The target is a nuclear transport factor 2 family protein from Nocardioides.

Target sequence: MTDLPPDLLPDLPPVVAAYVAADAGTDLDAFVALFAETAVVVDDGRTFSGREGVRSWKAQTTSEFTYETSLVSHERLAAGQHRVVGHLTGDFPGGEVDLTYTFVIAEEVIERLEIDA

Starting nanobody binder, numbered sequentially along its chain: QVQLVESGGGLVQPGGSLRLSCAASGFIYSIIAMGWYRQAPGKQRELVARFRVGSGIRYADSVKGRFTISGDNAKNTVYLQMNSLKPEDTAVYYCNAKVRLDEDVPVPEEYWGQGTQVTVSS

Structure prediction before any mutation:
Amino acid sequence: MTDLPPDLLPDLPPVVAAYVAADAGTDLDAFVALFAETAVVVDDGRTFSGREGVRSWKAQTTSEFTYETSLVSHERLAAGQHRVVGHLTGDFPGGEVDLTYTFVIAEEVIERLEIDA
Amino acid sequence: QVQLVESGGGLVQPGGSLRLSCAASGFIYSIIAMGWYRQAPGKQRELVARFRVGSGIRYADSVKGRFTISGDNAKNTVYLQMNSLKPEDTAVYYCNAKVRLDEDVPVPEEYWGQGTQVTVSS
């Protein structure tokens, strides 16, 4: 599990921390369970709907590249809406990048996730 | 200034293989995405294979199982291994990269290579 700096920990929703941990793991069912049945993921101009869409999306992220994610900032935008910046390091070209995750969370599950670079 | 330089194109018989490479040169703060598109005569440019860090790899349906994208973290370079080539794979192949030039500028910029010709002769 990737830990945030202490000044970010009190405000981070537990499901976001669970997302980072499950994303690094191999248990696809546990990953999908973090999302609402009607969840929407928007990533790289593509939209994936429902838990089956999330499952398909996560299965596609199995790539020839390996990476680790460190959360470096968190901002609450509105009730249930959170912007998180992750720093990724790995064996992909360039070796590092920052991604912005926008989570919409209700009832401790992810309703919407948008990933931007 | 950023430049993308493709190499590895050429003429090959059906069933053959080619390996394309694309090196990004110039000052780059981070690479967001890199990949390959192709354009056959009289057709629109189409995605072949592209990775975006954190999102995984996308392949066109017509190349899945035959083409593999890869890269190297010590180099700003992406590769496309093309196996079991068919005449319909004949096209100019273009490298594309989405990069951030500066830590303080949040908007990524997109670059294209000059293209490399791949010809699969019948």

All structures and binding effects described here were calculated, not measured.

The first design, S55Y/R58T in the binder's CDR2, was predicted to weaken binding sharply. S55 had hydrogen-bonded to target D43, and R58 had rested against target R46 despite their like charges. The model could not place the variant reliably, so its contacts offered no explanation, and the starting nanobody remained the current lead.

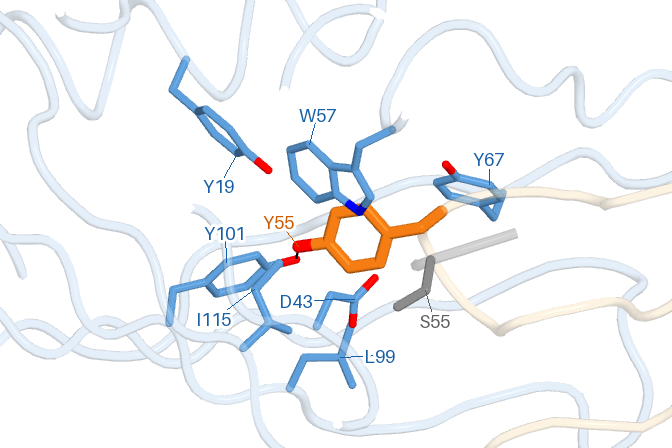
S55Y near target D43, W57 and Y67, with the old side chain gray, the new one orange and target residues blue. In every panel, a dashed line is a polar contact in that particular model; a bond that most other predictions lack is treated as absent in the text.

I57R, also in CDR2, was disfavored by the calculation and dropped. The isoleucine had lain along target S63, E64 and F65. Arginine might seem a natural partner for E64, but no dependable binding arrangement emerged, perhaps because a long, charged side chain fitted this loop poorly.

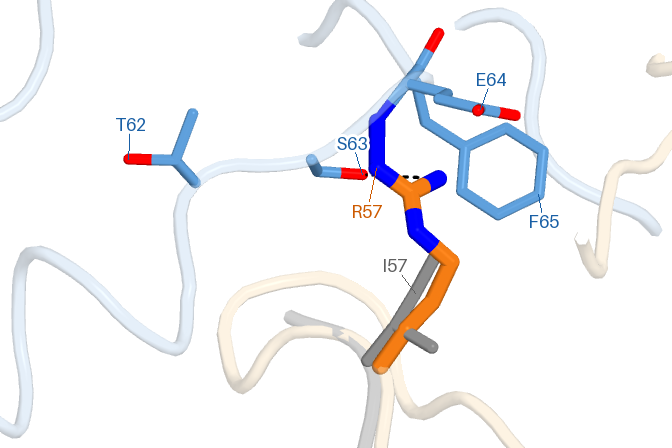
I57R beside target T62, S63, E64 and F65.

F51V/R58Q scored about level with the current lead and was not kept. Valine preserved the phenylalanine's contacts with target F65 and P93, while glutamine stayed against target R46 without the charge repulsion. Binder R52, however, lost its salt bridge to target D44, so gains and losses may have cancelled.

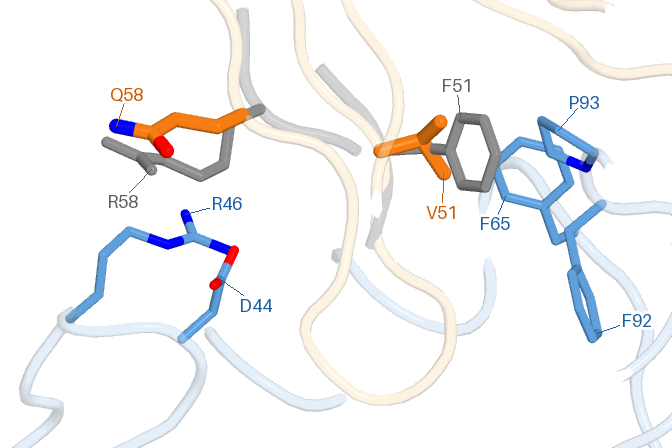
F51V/R58Q with target D44, R46, F65, F92 and P93.

F51L/S55L was far less likely to bind, by the model, and was discarded. Leucine kept position 51 hydrophobic, but at 55 it removed the hydroxyl that had bonded to target D43. With no trustworthy pose, the two effects could not be separated.

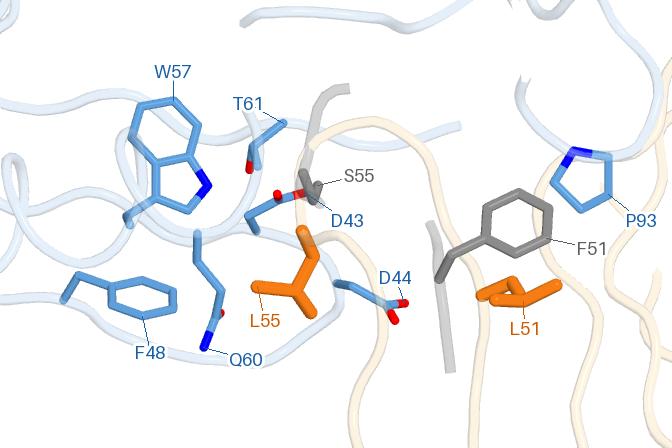
F51L/S55L among target D43, W57, T61 and P93.

R52T/I57T was predicted to strengthen binding and became the current lead. R52 had formed salt bridges with target D43 and D44 and a hydrogen bond to the target's I115 backbone; threonine instead hydrogen-bonded to D44. T57 made a backbone-to-backbone hydrogen bond with target T62. Nearby, the binder's G54 backbone bonded to target Y67, and binder Y59 to target E64. Together, the smaller side chains probably let CDR2 settle closer, outweighing the lost salt bridges.

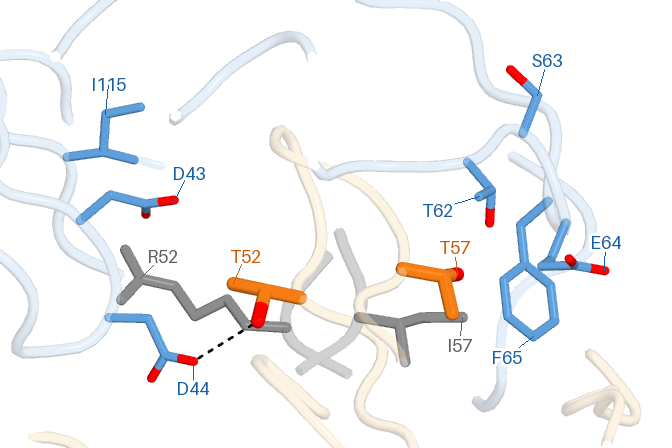
R52T/I57T with target D43, D44, T62, E64 and I115.

T57H was computed to be strongly unfavorable, and threonine stayed. T57 had touched target E64 while its backbone paired with target T62, whereas the histidine variant could not be positioned with any certainty. A backbone bond needs close approach, which a bulky ring may have prevented.

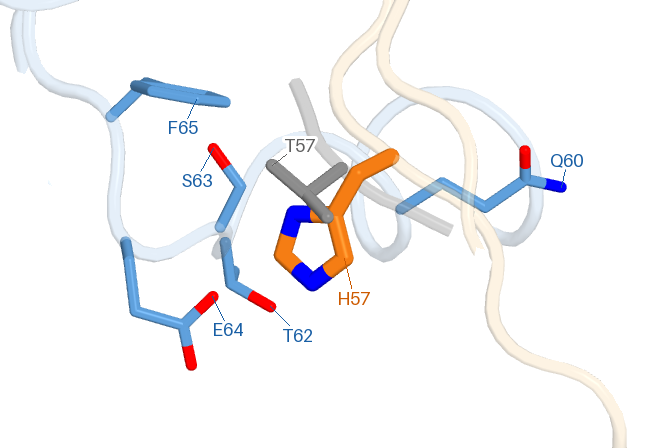
T57H next to target T62, S63, E64 and F65.

G54K left predicted binding essentially unchanged and was not adopted. Glycine had offered only its backbone bond to target Y67. Lysine formed a salt bridge with target D23, hydrogen-bonded to Y19 and Y67, and lay against W57, L99 and I115. Yet the binder shifted, and its S30 and M34 left target V97 and P93. That displacement, or the cost of burying a charge, may have offset the new contacts.

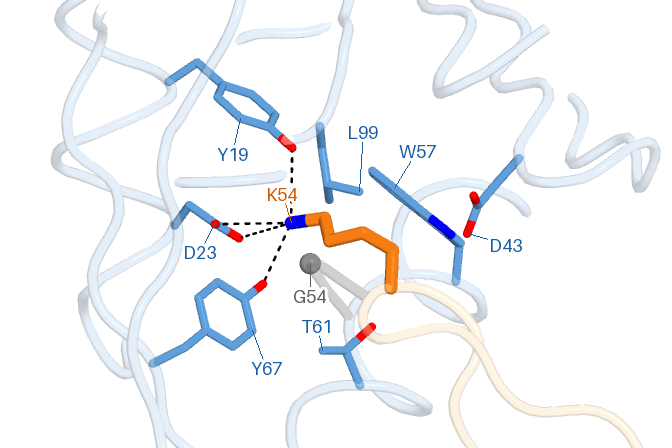
G54K amid target Y19, D23, W57, Y67 and L99.

E103P/V105T, in CDR3, was favored by the calculation and carried into the current lead. Neither position touched the target consistently before or after, so contacts did not explain the gain. A stiffer loop or the removal of a negative charge near an acidic target might have helped.

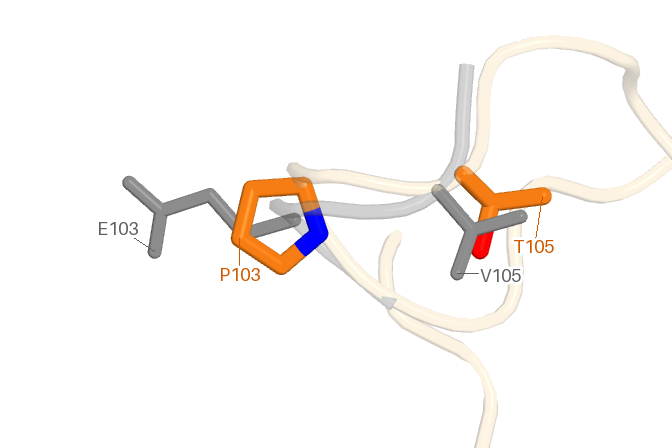
E103P/V105T, with no target residue close enough to be drawn.

V53A scored above the current lead and replaced it. Valine had sat against target L88, F92 and V97; alanine touched target L99 instead, and binder F51 gained contact with target P93. Trimming this CDR2 side chain apparently allowed a better fit against the hydrophobic patch.

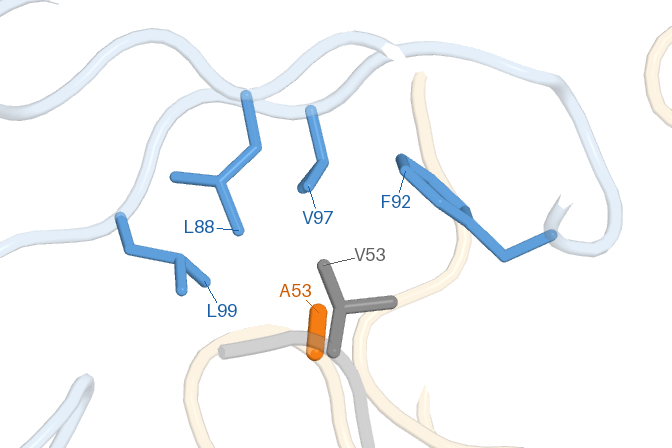
V53A with target L88, F92, V97 and L99.

S30R/R58G was predicted to weaken binding greatly and was set aside. In CDR1, arginine kept the serine's contact with target V97 and added a salt bridge to target E96. In the current lead, however, R58 formed a salt bridge with target D44, and glycine gave up both that and the contact with target R46. Binder A53 and S55 also came away from target L99 and W57. The new ion pair evidently did not compensate.

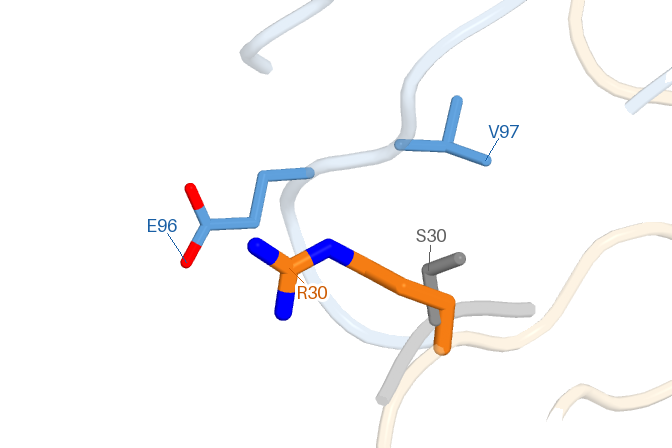
S30R beside target E96 and V97.

The calculation heavily disfavored A33Y/S55N, which was not kept. Tyrosine in CDR1 pressed against target D44, which alanine had only grazed, and binder T52 lost its hydrogen bond to that aspartate. Asparagine still bonded to target D43 but lacked the serine's contacts with target W57 and T61. Either larger residue could have crowded the site.

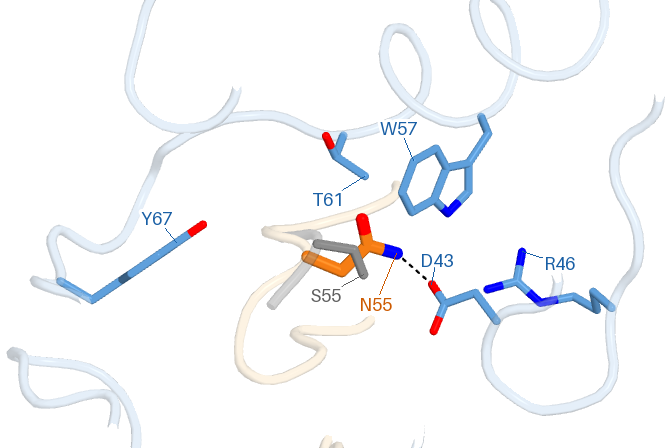
S55N near target D43, W57 and T61.

F51R/S55T scored far below the current lead and was dropped. F51 had nestled among target F65, F92 and P93, a nonpolar setting ill suited to a charge. Threonine retained a hydroxyl but added a branch where serine had fitted among target D43, W57 and T61. No reliable pose was found, leaving both explanations tentative.

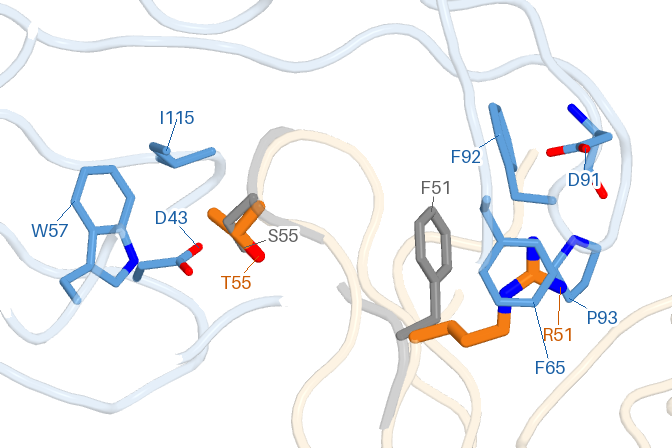
F51R/S55T laid onto the earlier design's pose, with target D43, W57, F65, F92 and P93.

R58A was much less likely to bind, by the model, so arginine stayed. Alanine lost the salt bridge to target D44 and only brushed target R46 and Q60, while binder S55 left target W57. This single replacement suggested that, in the current lead, the arginine's contacts were worth more than the repulsion from R46 cost.

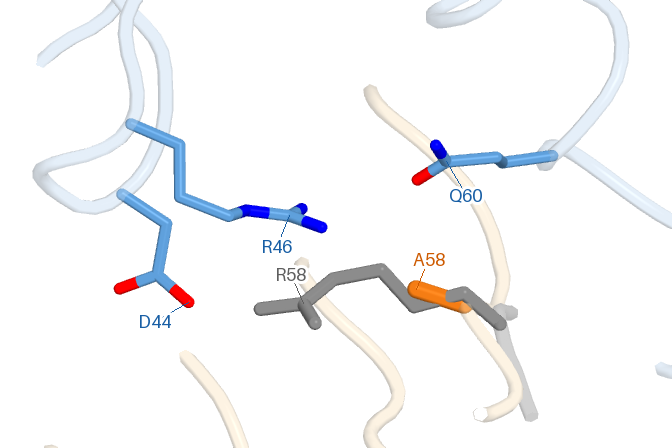
R58A with target D44, R46 and Q60.

Y59R/K98R was computed to be roughly neutral and was not adopted. In CDR2, R59 exchanged the tyrosine's hydrogen bond and packing with target E64 for a salt bridge. In CDR3, R98 paired with target D44, which lysine had scarcely reached. Binder F51 and G54 lost their contacts with target P93 and Y67, however, which may have balanced the added ion pairs.

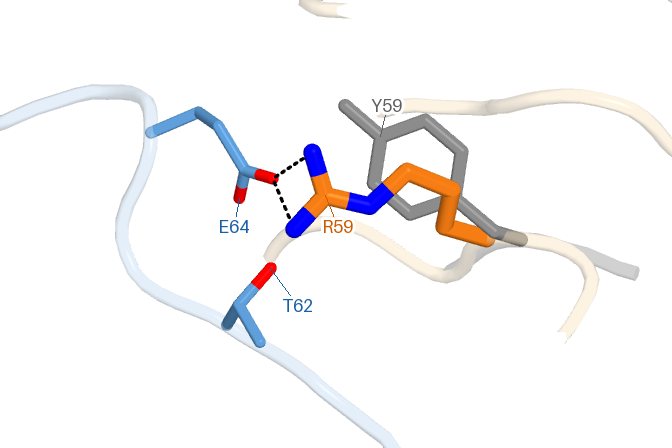
Y59R beside target T62 and E64.

A33N was computed to be highly unfavorable and was discarded. Like alanine, asparagine hardly met target D44, so local contacts explained little. In CDR2, though, A53, G54 and S55 lost their contacts with target L99, Y67 and W57, respectively. A larger residue at 33 may have disturbed the seating of that neighboring loop.

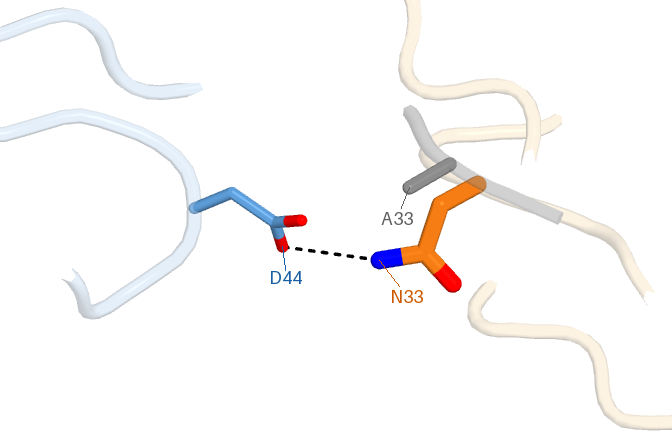
A33N near target D44.

T57E/R58K was predicted to weaken binding substantially and was not kept. Glutamate bonded to the backbone of target E64 but brought its charge close to that acidic side chain, and the backbone pairing with target T62 disappeared. Lysine remained near the positive target R46 without reproducing the salt bridge to target D44. Both positions thus faced like charges, a plausible cause of the decline.

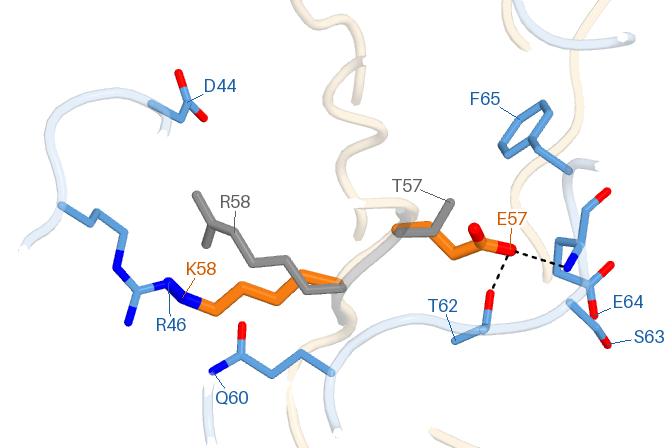
T57E/R58K with target D44, R46, T62, E64 and F65.

F51I/R58Q scored far below the current lead, which stood. Isoleucine reached target F65 and P93 but not F92, and glutamine touched target R46 but lost the salt bridge to D44. The similar F51V/R58Q had been neutral in the starting design, where F51 and R58 had not yet made those F92 and D44 contacts. There was probably now more to lose.

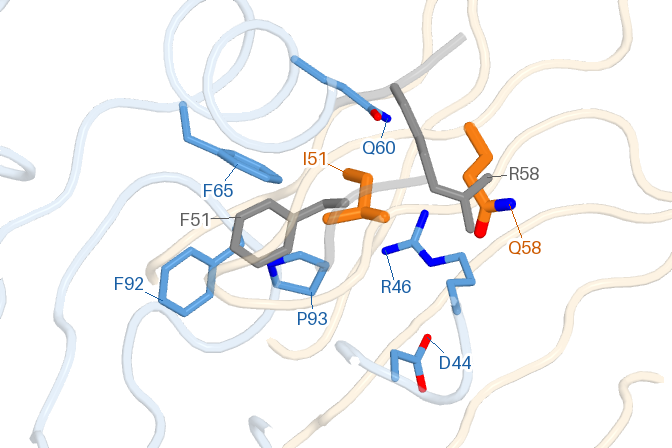
F51I/R58Q with target D44, R46, F65, F92 and P93.

T52Q/G54F was strongly disfavored by the calculation and dropped. Phenylalanine lay among target W57, L88, L99 and I115, seemingly good company for an aromatic ring, but position 54 lost its backbone bond to target Y67. Glutamine touched target D44 without the threonine's hydrogen bond. Since lysine had been tolerated at 54, side-chain size there was unlikely to be the whole explanation.

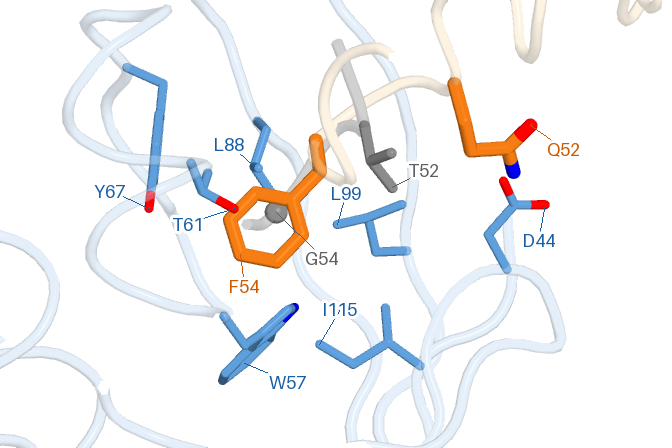
T52Q/G54F with target D44, W57, Y67, L88, L99 and I115.

I31M/F51Y was far less likely to bind, by the model, and was not retained. Position 31 in CDR1 made only glancing contact either way. Tyrosine kept target F65 and P93 but lost F92, and the binder shifted, taking its S30, M34 and A53 off target V97, P93 and L99. The added hydroxyl may have suited this nonpolar patch poorly, although it was never tested alone.

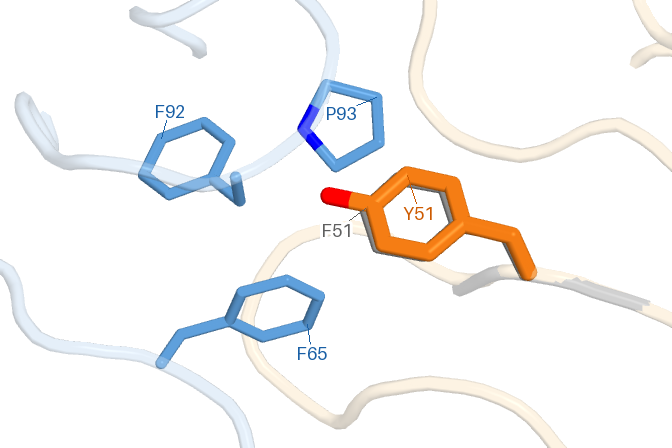
F51Y with target F65, F92 and P93, the old binder laid onto the new pose.

The best design overall carried R52T/V53A/I57T/E103P/V105T. It scored far above the starting nanobody, and its interface was modelled with confidence.

Final sequence: QVQLVESGGGLVQPGGSLRLSCAASGFIYSIIAMGWYRQAPGKQRELVARFTAGSGTRYADSVKGRFTISGDNAKNTVYLQMNSLKPEDTAVYYCNAKVRLDPDTPVPEEYWGQGTQVTVSS

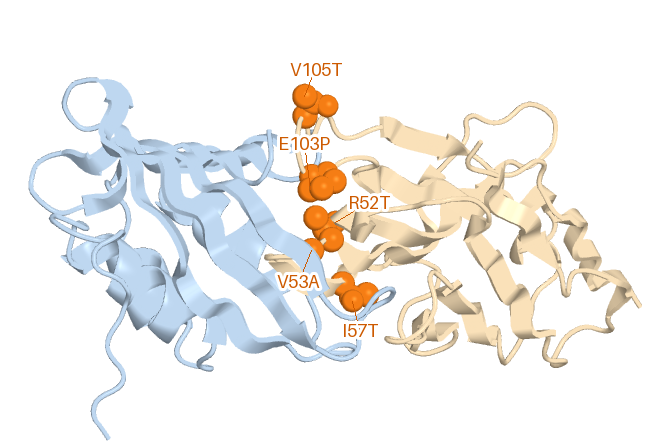
The whole final complex, with the target pale blue, the binder pale orange and side chains that differ from the start as orange spheres.

For this target, the predictions favored an interface carried by a compact, closely seated CDR2. Its small residues were T52 hydrogen-bonding to target D44, A53 against target L99, S55 bonding to target D43, and G54 and T57 using their backbones to reach target Y67 and T62. Among the larger ones, F51 supplied a nonpolar ring for target F65, F92 and P93, R58 joined R50 in pairing with target D44, and Y59 met target E64. Several of these preferences rested on paired replacements, so their individual weight remained uncertain.

Around that core, binder S30, I32 and M34 touched target V97, L99 and P93, framework D72, N73 and K75 made backbone bonds with target G94 and G95, and binder R100 paired with target D116. P103 and T105 were favored together without steady target contact.

The predictions argued against enlarging binder positions 33 or 55, putting long or bulky side chains at 57, making 51 polar, or giving up R58 once it reached target D44. They favored preserving the close fit of CDR2 over adding salt bridges or hydrophobic bulk at its expense.